Fitting a minibinder to an Acinetobacter PglD domain protein

A tryptophan in a loop, with glutamines nearby, marked the binding site on the target, a PglD N-terminal domain-containing protein from Acinetobacter. An 80-residue minibinder faced this site with a series of strands. All structures and binding effects described here were computed, not measured.

Target sequence: MLNKPSLLILGAGGYGLAVAEAAELSGQWQEIMFADDRWPATQHVAEYNIVTNIANLNQLQNTQLQAIVAVGNNTLRQQWQQTLRALGIELTSVIHPKTVVSPTADIGLGVSVMAGCVISYKTVINDGVILNIGTLLDHDVVIEEFAHLSVGVKVAGGQTIAAHSFLEVGTCILH

Starting binder sequence: MKEFTADIEGTRFTIYLYDDDSVSYEKYIPEVEYEDRRRRLSGRRLNENLLRFSMWHRSRQVFFEYDKKEGKLEWEVAEN

Here is the predicted structure of the unmutated complex.
């Protein structure tokens, strides 16, 4: 049995805590910790440690880490994900255990998928995408990189959501 | 480049390991006769010979470890 890595979540705001809960419930990581630019002045959020800020990520010594960026701003999330790649820090996605994901769907790196999401037949989720609570994606949907689909978004089959899009709560994308 | 085939929870994957330690995969999907559908994975080197990486299949992470010295790929679907 392979040892579980630790998870570093970049961004200790409300979404970061929601991602931490999804990660806890999935059971995939031995420890969850944060990076946030309030460090070192703020060193804790809820029950979690904040162990560094973004500028000092290069000083991390732990090779048993996976990381994900959990900030809602699409451009900032992309920038921080690029920083992780440049530093050779392993990117992961975080998928809530109460989701339905087609075996034919593909999910990229740095994606967060929150409770109640459905990702249907042949749908593709590109890097850095946020699928918030209850997002429903029909067949053959393409979500381009760093798009943010908020709570309860519904996307009809065959649709493409452009990179860096922000779809507000309850948005319905029709045929 | 090295190729490995893995059957993971009823889905066939081809895992591609490149000489620069980058990794990608391709998922077999019926009705897709010809298409380059490789997806990049992210990983980390533990030492000169050991590479670890993971992917998500359905709602579960699959952890991989590749031993360059033995030429062996092992994998495990995360529990829960």
């Amino acid at each position: 049995m392979l040892n579980k890595p630790s998870l570093l979540i970049l961004g200790a705001g409300g979404y970061g805590l929601a991602v931490a809960e999804a990660a806890e419930l999935s059971g995939q990581w031995q420890e969850i910790m944060f990076a946030d630019d309030r460090w070192p002045a703020t060193q804790h959020v809820a029950e979690y440690n904040i162990v560094t800020n973004i500028a000092n990520l290069n000083q991390l010594q732990n090779t048993q880490l996976q990381a994900i960026v959990a900030v809602g701003n699409n451009t900032l999330r992309q920038q921080w994900q690029q920083t992780l790649r440049a530093l050779g820090i392993e990117l992961t996605s975080v998928i809530h255990p109460k989701t339905v994901v087609s075996p034919t769907a593909d999910i990229g790196l740095g994606v967060s998928v929150m409770a109640g999401c459905v990702i249907s037949y042949k749908t593709v989720i590109n890097d850095g995408v946020i699928l918030n609570i209850g997002t429903l994606l029909d067949h053959d949907v393409v979500i381009e990189e760093f798009a943010h689909l908020s709570v309860g978004v519904k996307v009809a089959g065959g649709q493409t959501i452009a990179a860096h899009s922000f779809l507000e709560v309850g948005t319905c994308i029709l045929h | 480049m090295k190729e490995f085939t893995a059957d993971i929870e009823g889905t066939r994957f081809t895992i591609y390991l490149y000489d620069d330690d980058s990794v990608s995969y391709e998922k077999y999907i019926p009705e897709v006769e010809y298409e380059d559908r490789r997806r990049r994975l992210s990983g980390r080197r533990l030492n000169e010979n050991l590479l670890r990486f993971s992917m998500w299949h359905r709602s579960r992470q699959v952890f991989f470890e590749y031993d360059k010295k033995e030429g062996k790929l092992e994998w495990e679907v995360a529990e829960n």

Each design was made by mutating the best binder so far, called the reference, and was compared with it. Mutated residues always belong to the binder, and their contact partners to the target.

The first design combined S54Y/F64M. S54, on strand 6, hydrogen-bonded to target Q66, while F64, on strand 7, grazed L2. The predicted consequence was much weaker binding. Y54 lay against P5, Q66 and E90 without the hydrogen bond, and M64 remained marginal. A ring may have been too bulky for this polar spot, although neither mutation was tested alone.

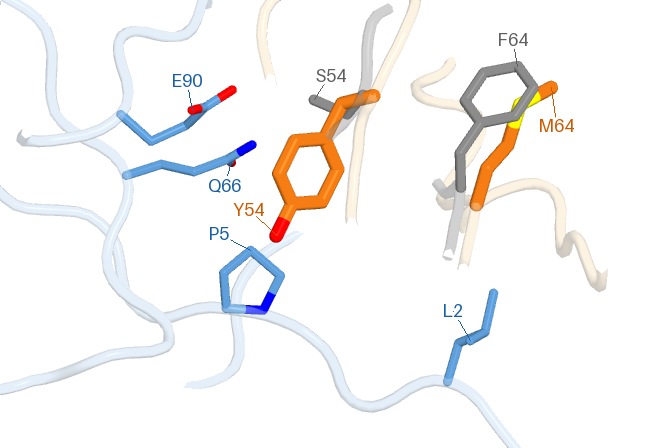
S54Y/F64M near target L2, P5, Q66 and E90, with old side chains gray, new ones orange and target residues blue. Dashes in these pictures mark polar contacts in a single prediction; a bond that most other predictions lack is treated as absent in the text.

L41P replaced a strand 4 leucine that brushed target L109. The computed verdict on binding was a steep decline. Proline made no lasting contact, and the neighboring binder S42 lost its hold on L109. Proline lacks a backbone NH and probably distorted the strand.

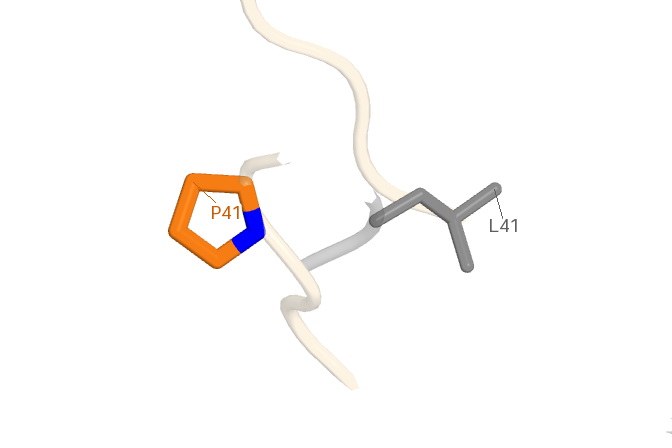
L41P, with the old binder laid onto the new pose and no target residue close enough to be drawn.

In K27R/F63R, the strand 3 lysine had hydrogen-bonded to the backbone of target P103 and A105, rested against P103 and T104, and formed a salt bridge with D106. F63, on strand 7, had covered P5. Predicted binding trailed far behind that of the reference. R27 kept the polar contacts but lost the packing, while R63 stayed on P5 and bonded to the Q28 backbone. Either the lost packing or a charge beside nonpolar P5 could have been responsible.

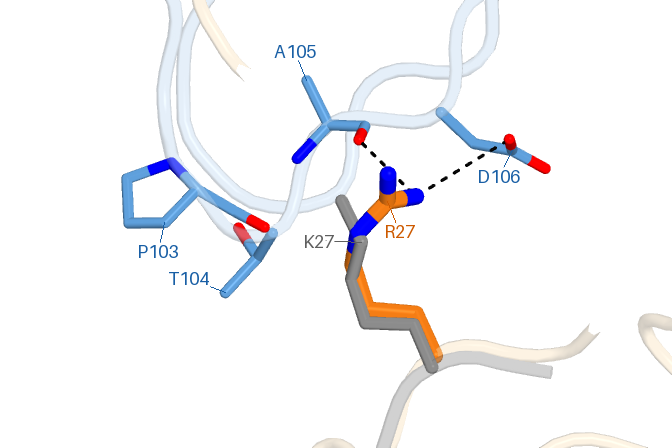
K27R beside target P103, T104, A105 and D106.

P30M/R58F altered two loop residues, P30 at the fringe of target Y121 and R58 against P103. With these mutations, the complex was expected to be far less stable. The binder could not be placed reliably, so no contacts were available to explain the result.

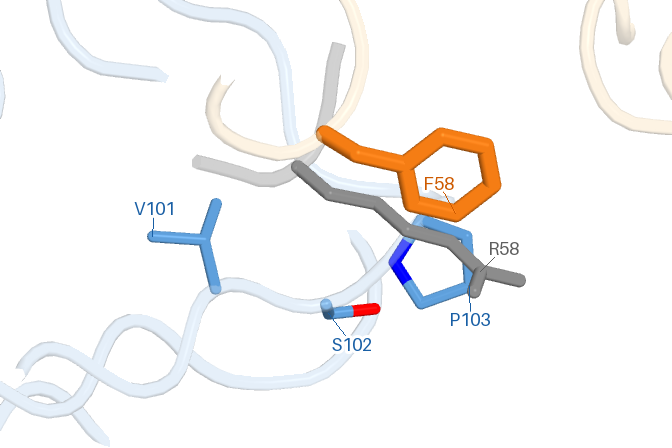
R58F with target V101, S102 and P103.

E79R reversed the charge of a loop residue that skimmed target S26 and Q28. The mutation had little consequence for predicted binding, and the starting design remained the reference. Arginine likewise only brushed S26, G27 and Q28, suggesting a position too peripheral for charge to matter.

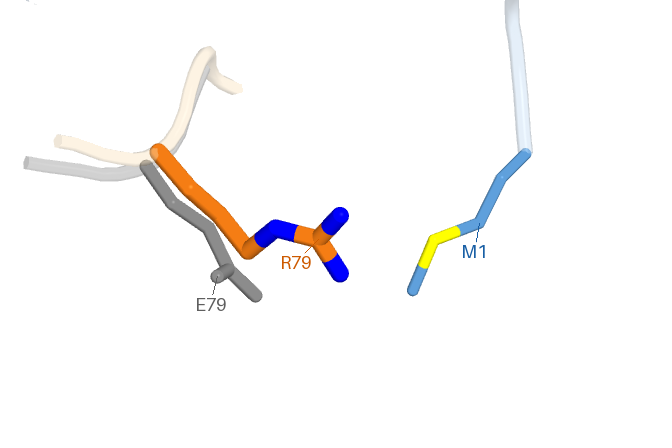
E79R with target M1.

I29V shortened a loop side chain resting on target T104. The modelled verdict was steady binding, and the mutation was not kept. Valine still met T104 and also reached K122, so the smaller branched residue apparently sufficed.

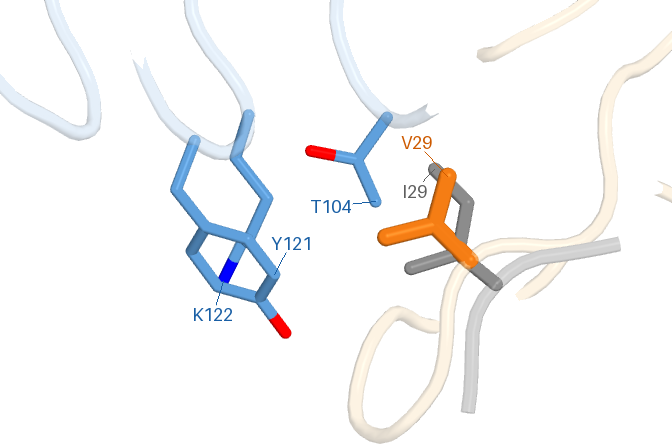
I29V near target T104, Y121 and K122.

L46V/S54T changed a strand 5 leucine in light contact with target T63 and Q64, together with the serine bonded to Q66. Computed binding fell far short of the reference. V46 had no persistent contact, while T54 hydrogen-bonded to both Q66 and E90. These contacts did not readily explain the loss, and an added hydrogen bond was evidently no guarantee of improvement.

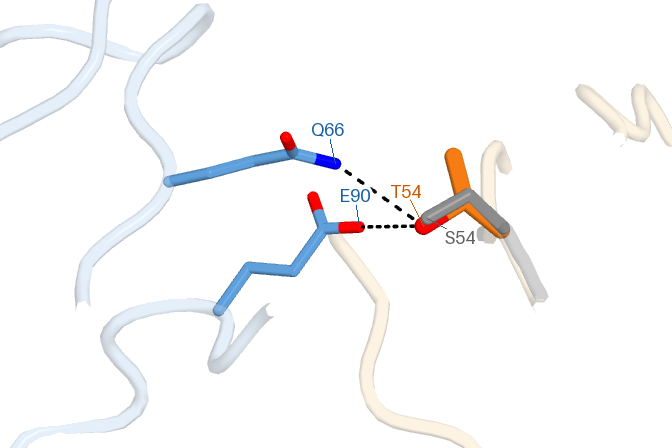
S54T beside target Q66 and E90.

Y25N/S42I involved strands 3 and 4. Y25 hydrogen-bonded to target D106, and S42 bonded to the L91 backbone while touching L91 and L109. Given both mutations, the modelled complex was much less stable. N25 lost contact, and I42 lay against R85, L91 and L109 with no hydrogen bond. Binder K27 and R37 also lost their salt bridges to D106. The new packing seemingly could not repay the polar losses.

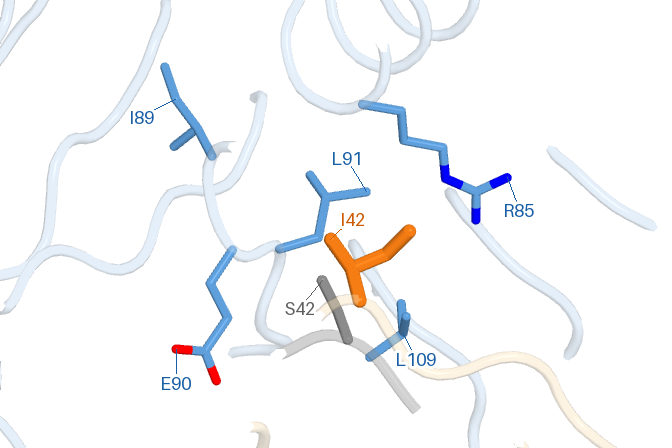
S42I among target R85, I89, E90, L91 and L109.

In D36S/R44K, the loop aspartate had no regular partner. R44, on strand 5, had hydrogen-bonded to target Q64 and the T63 backbone and formed a salt bridge with E90. Predicted binding held, and the pair was not adopted. K44 bonded instead to the G88 backbone, while binder I29 and Y34 gained contacts with P103 and T104, respectively, perhaps offsetting the losses.

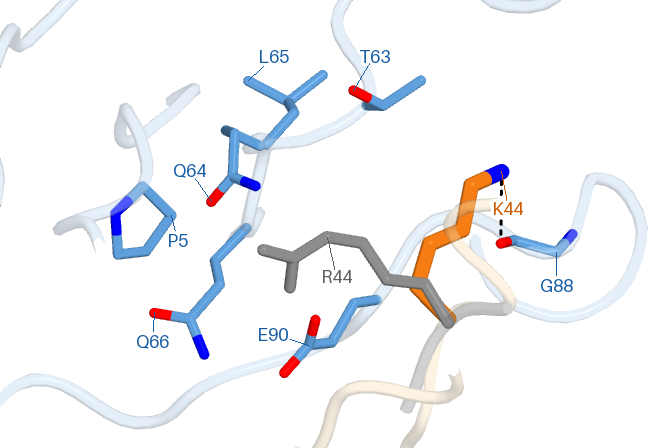
R44K with target residues including T63, Q64, G88 and E90.

S59T added a methyl group to a loop serine that only grazed target I95, H96, T99 and V101. The computed verdict was improved binding. T59 settled against V101, and its backbone hydrogen-bonded to Q28. The methyl probably filled a small nonpolar gap and helped seat the loop. The S59T design became the reference.

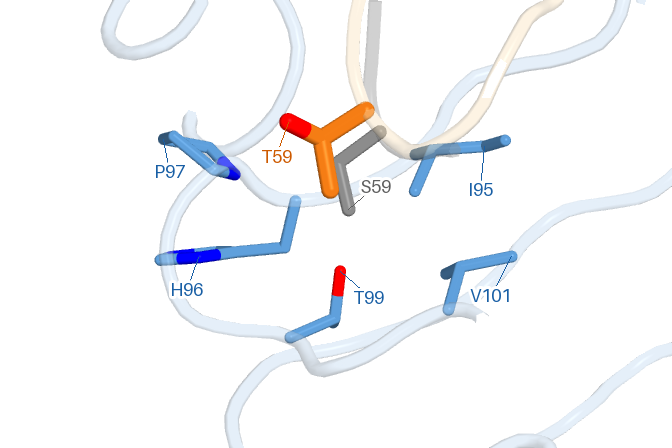
S59T near target I95, H96, P97, T99 and V101.

R52G/Q61L removed two polar side chains. R52, on strand 6, hydrogen-bonded to target Q64, and Q61, on strand 7, to Q28, Q66 and T92. Predicted binding trailed that of the new reference. G52 scarcely reached E90, and L61 leaned on Q28 and W29 without hydrogen bonds. Nonpolar contact was probably a poor exchange for those bonds.

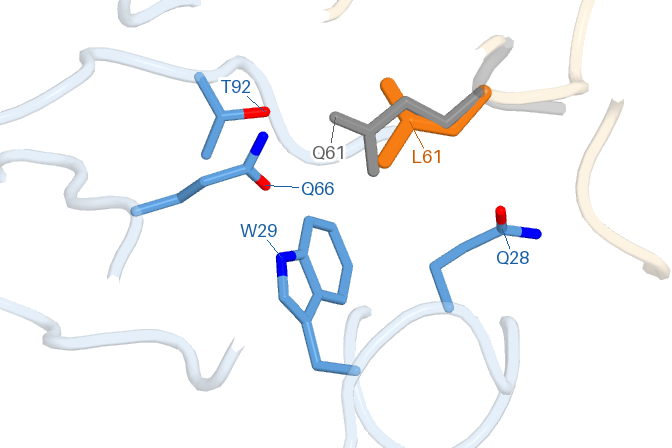
Q61L, from R52G/Q61L, with target Q28, W29, Q66 and T92.

Q61L was then made alone, replacing the same partner of target Q28, Q66 and T92. With this single mutation, the complex was expected to be far less stable. Leucine kept the backbone bond to Q28 and touched Q28 and W29, but the side-chain bonds disappeared, as did the bond from binder W56 to T92. The glutamine amide appeared to satisfy polar groups that leucine could only cover.

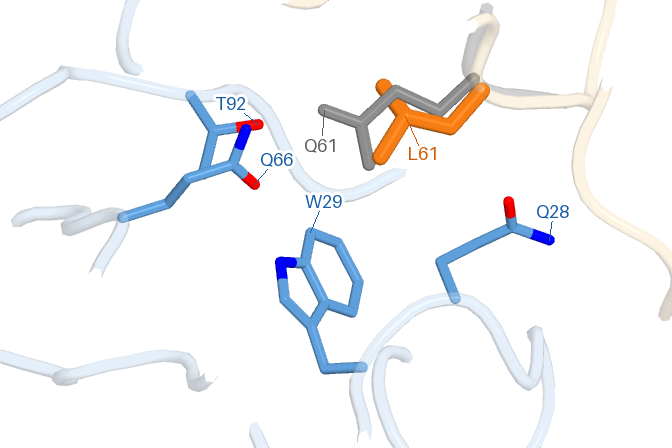
Q61L alone with target Q28, W29, Q66 and T92.

S54R/W56H lay on strand 6. In the reference, S54 bonded to target Q66 and E90. W56 contacted Q28, W29, S93 and I95 and hydrogen-bonded to T92 and the S93 backbone. The predicted consequence was a large loss of binding. R54 reached P5, Q64 and E90 but gave up Q66, while H56 kept the hydrogen bonds and lost Q28 and W29. Either mutation could have contributed, though every enlargement of S54 had accompanied a steep decline.

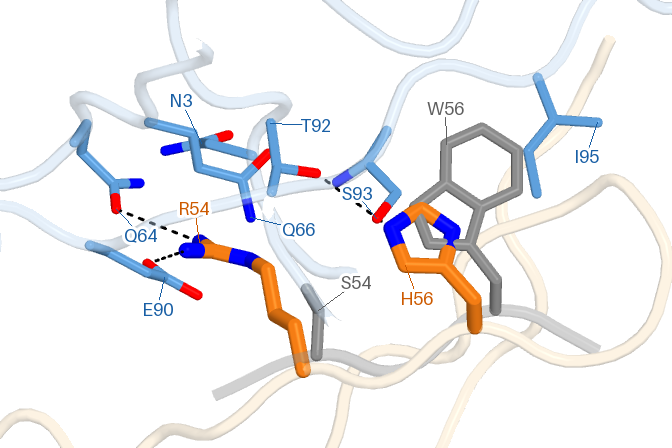
S54R/W56H with target residues including Q64, Q66, E90, T92, S93 and I95.

E65M/N80T changed a strand 7 glutamate lying against target L2 and the terminal asparagine, which brushed S26 and G27. The modelled verdict was essentially unchanged binding, and the reference stood. M65 shifted to M1, and T80 stayed loosely beside S26. One peripheral contact had apparently replaced another.

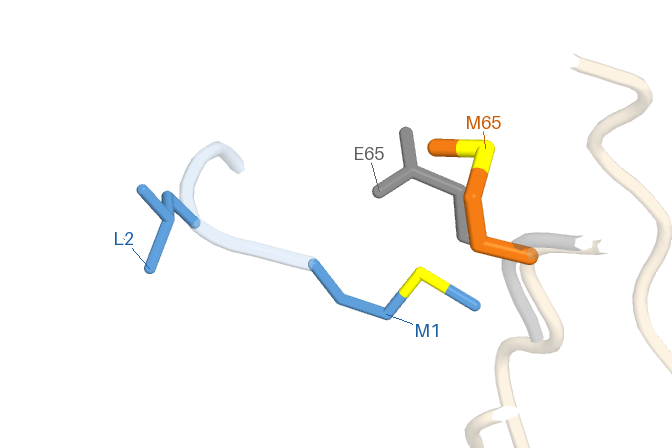
E65M beside target M1 and L2.

V32R/Q61L replaced a loop valine that skimmed target K122, along with the glutamine bonded to Q28, Q66 and T92. Predicted binding resembled that of the reference, which was retained. L61 again traded hydrogen bonds for contact with Q28 and W29, while R32 formed a salt bridge with D106 and binder R39 gained one with D127. Because Q61L alone had been costly, V32R probably compensated through these acidic residues.

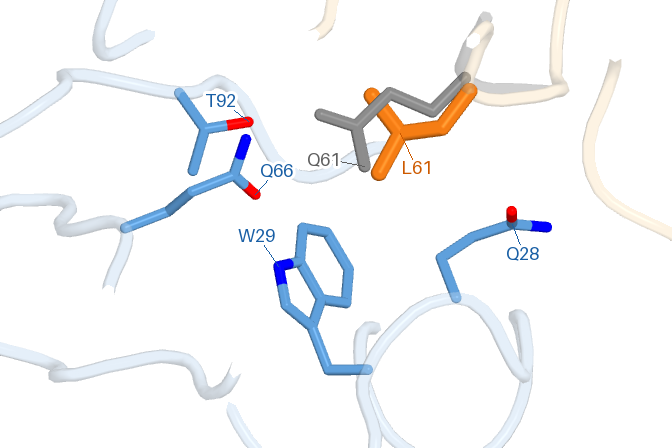
Q61L, from V32R/Q61L, with target Q28, W29, Q66 and T92.

R44Y/T59S replaced the arginine bonded to target T63, Q64 and E90 and reverted the threonine resting on V101. On acquiring both, the binder was expected to form a much less stable complex. Y44 touched the same partners without hydrogen bonds or a salt bridge, and S59 made only glancing contacts. Undoing S59T probably explained part of the loss, and the missing polar bonds may have added to it.

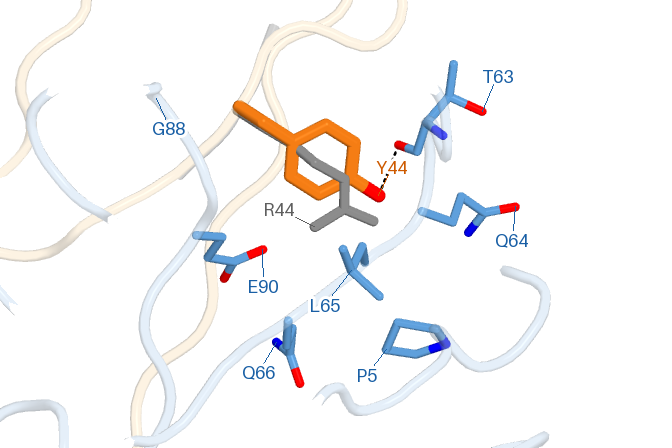
R44Y with target residues including T63, Q64, Q66 and E90.

V32Y/W56A enlarged the loop valine near target K122 and truncated the tryptophan spanning Q28, W29, T92, S93 and I95. The predicted consequence was stronger binding, and this design became the reference. Y32 rested on V124, whereas A56 only grazed I95. Binder E31 gained a backbone hydrogen bond to K122, and binder R39 gained contact with G108 and a salt bridge to D127. The tyrosine may have anchored its loop, or removing the large ring may have let the binder settle differently; neither mutation was tested alone.

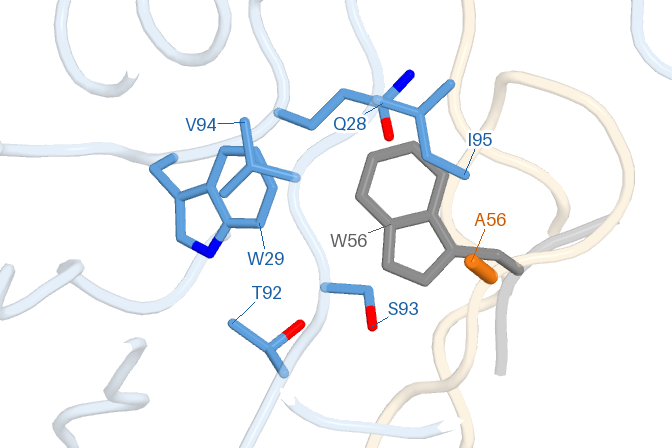
W56A near target Q28, W29, T92, S93, V94 and I95.

Q61L/F63W altered strand 7. Q61 now lay against target Q28 and W29 and bonded to the S93 backbone, while F63 contacted L2, P5 and Q28. The computed verdict was much poorer binding. L61 kept its packing but lost the S93 bond, and W63 met K4 and P5 while leaving L2 and Q28. The result fitted a preference for an amide at binder position 61, though the larger ring may also have sat poorly.

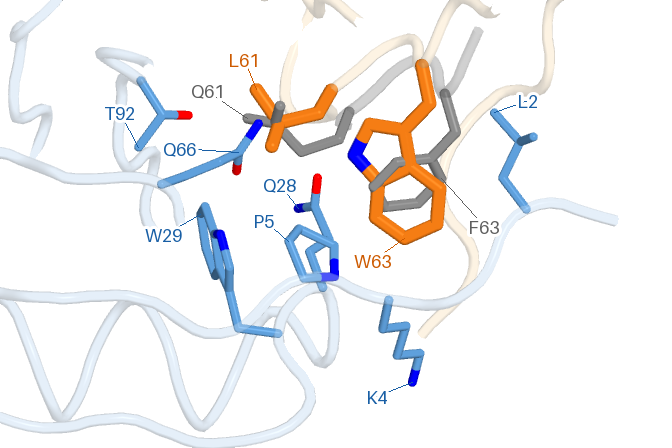
Q61L/F63W with target L2, K4, P5, Q28, W29, Q66 and T92.

The best design overall carried V32Y/W56A/S59T and was predicted to bind far better than the starting binder.

Final binder sequence: MKEFTADIEGTRFTIYLYDDDSVSYEKYIPEYEYEDRRRRLSGRRLNENLLRFSMAHRTRQVFFEYDKKEGKLEWEVAEN

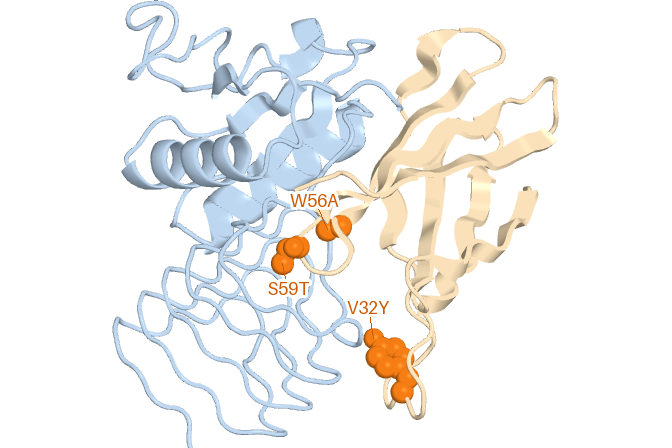
The final complex, with the target pale blue, the binder pale orange and the side chains of V32Y/W56A/S59T as orange spheres.

The predictions favored a binder that combined close packing with hydrogen bonds to the target's polar groups. The clearest evidence, from single mutations, supported threonine at binder position 59 against target V101, and glutamine at 61 beside target Q28 and W29. Tyrosine at 32, on target V124, and alanine at 56 were favored as a pair, so a heavily contacting tryptophan was not indispensable.

Paired mutations suggested, less firmly, keeping a small serine at 54 for target Q66, phenylalanine at 63 over P5, and lysine at 27 for the P103 and A105 backbone. In the final model, binder R39 paired with target D106 and D127, and binder R44 with E90, placing positive charges against the acidic groups. Binder positions 29, 65, 79 and 80 tolerated the changes tried. The predictions disfavored proline at 41 in strand 4 and leucine at 61, as well as designs that enlarged residue 54 or gave up hydrogen bonds for nonpolar bulk without a compensating gain elsewhere.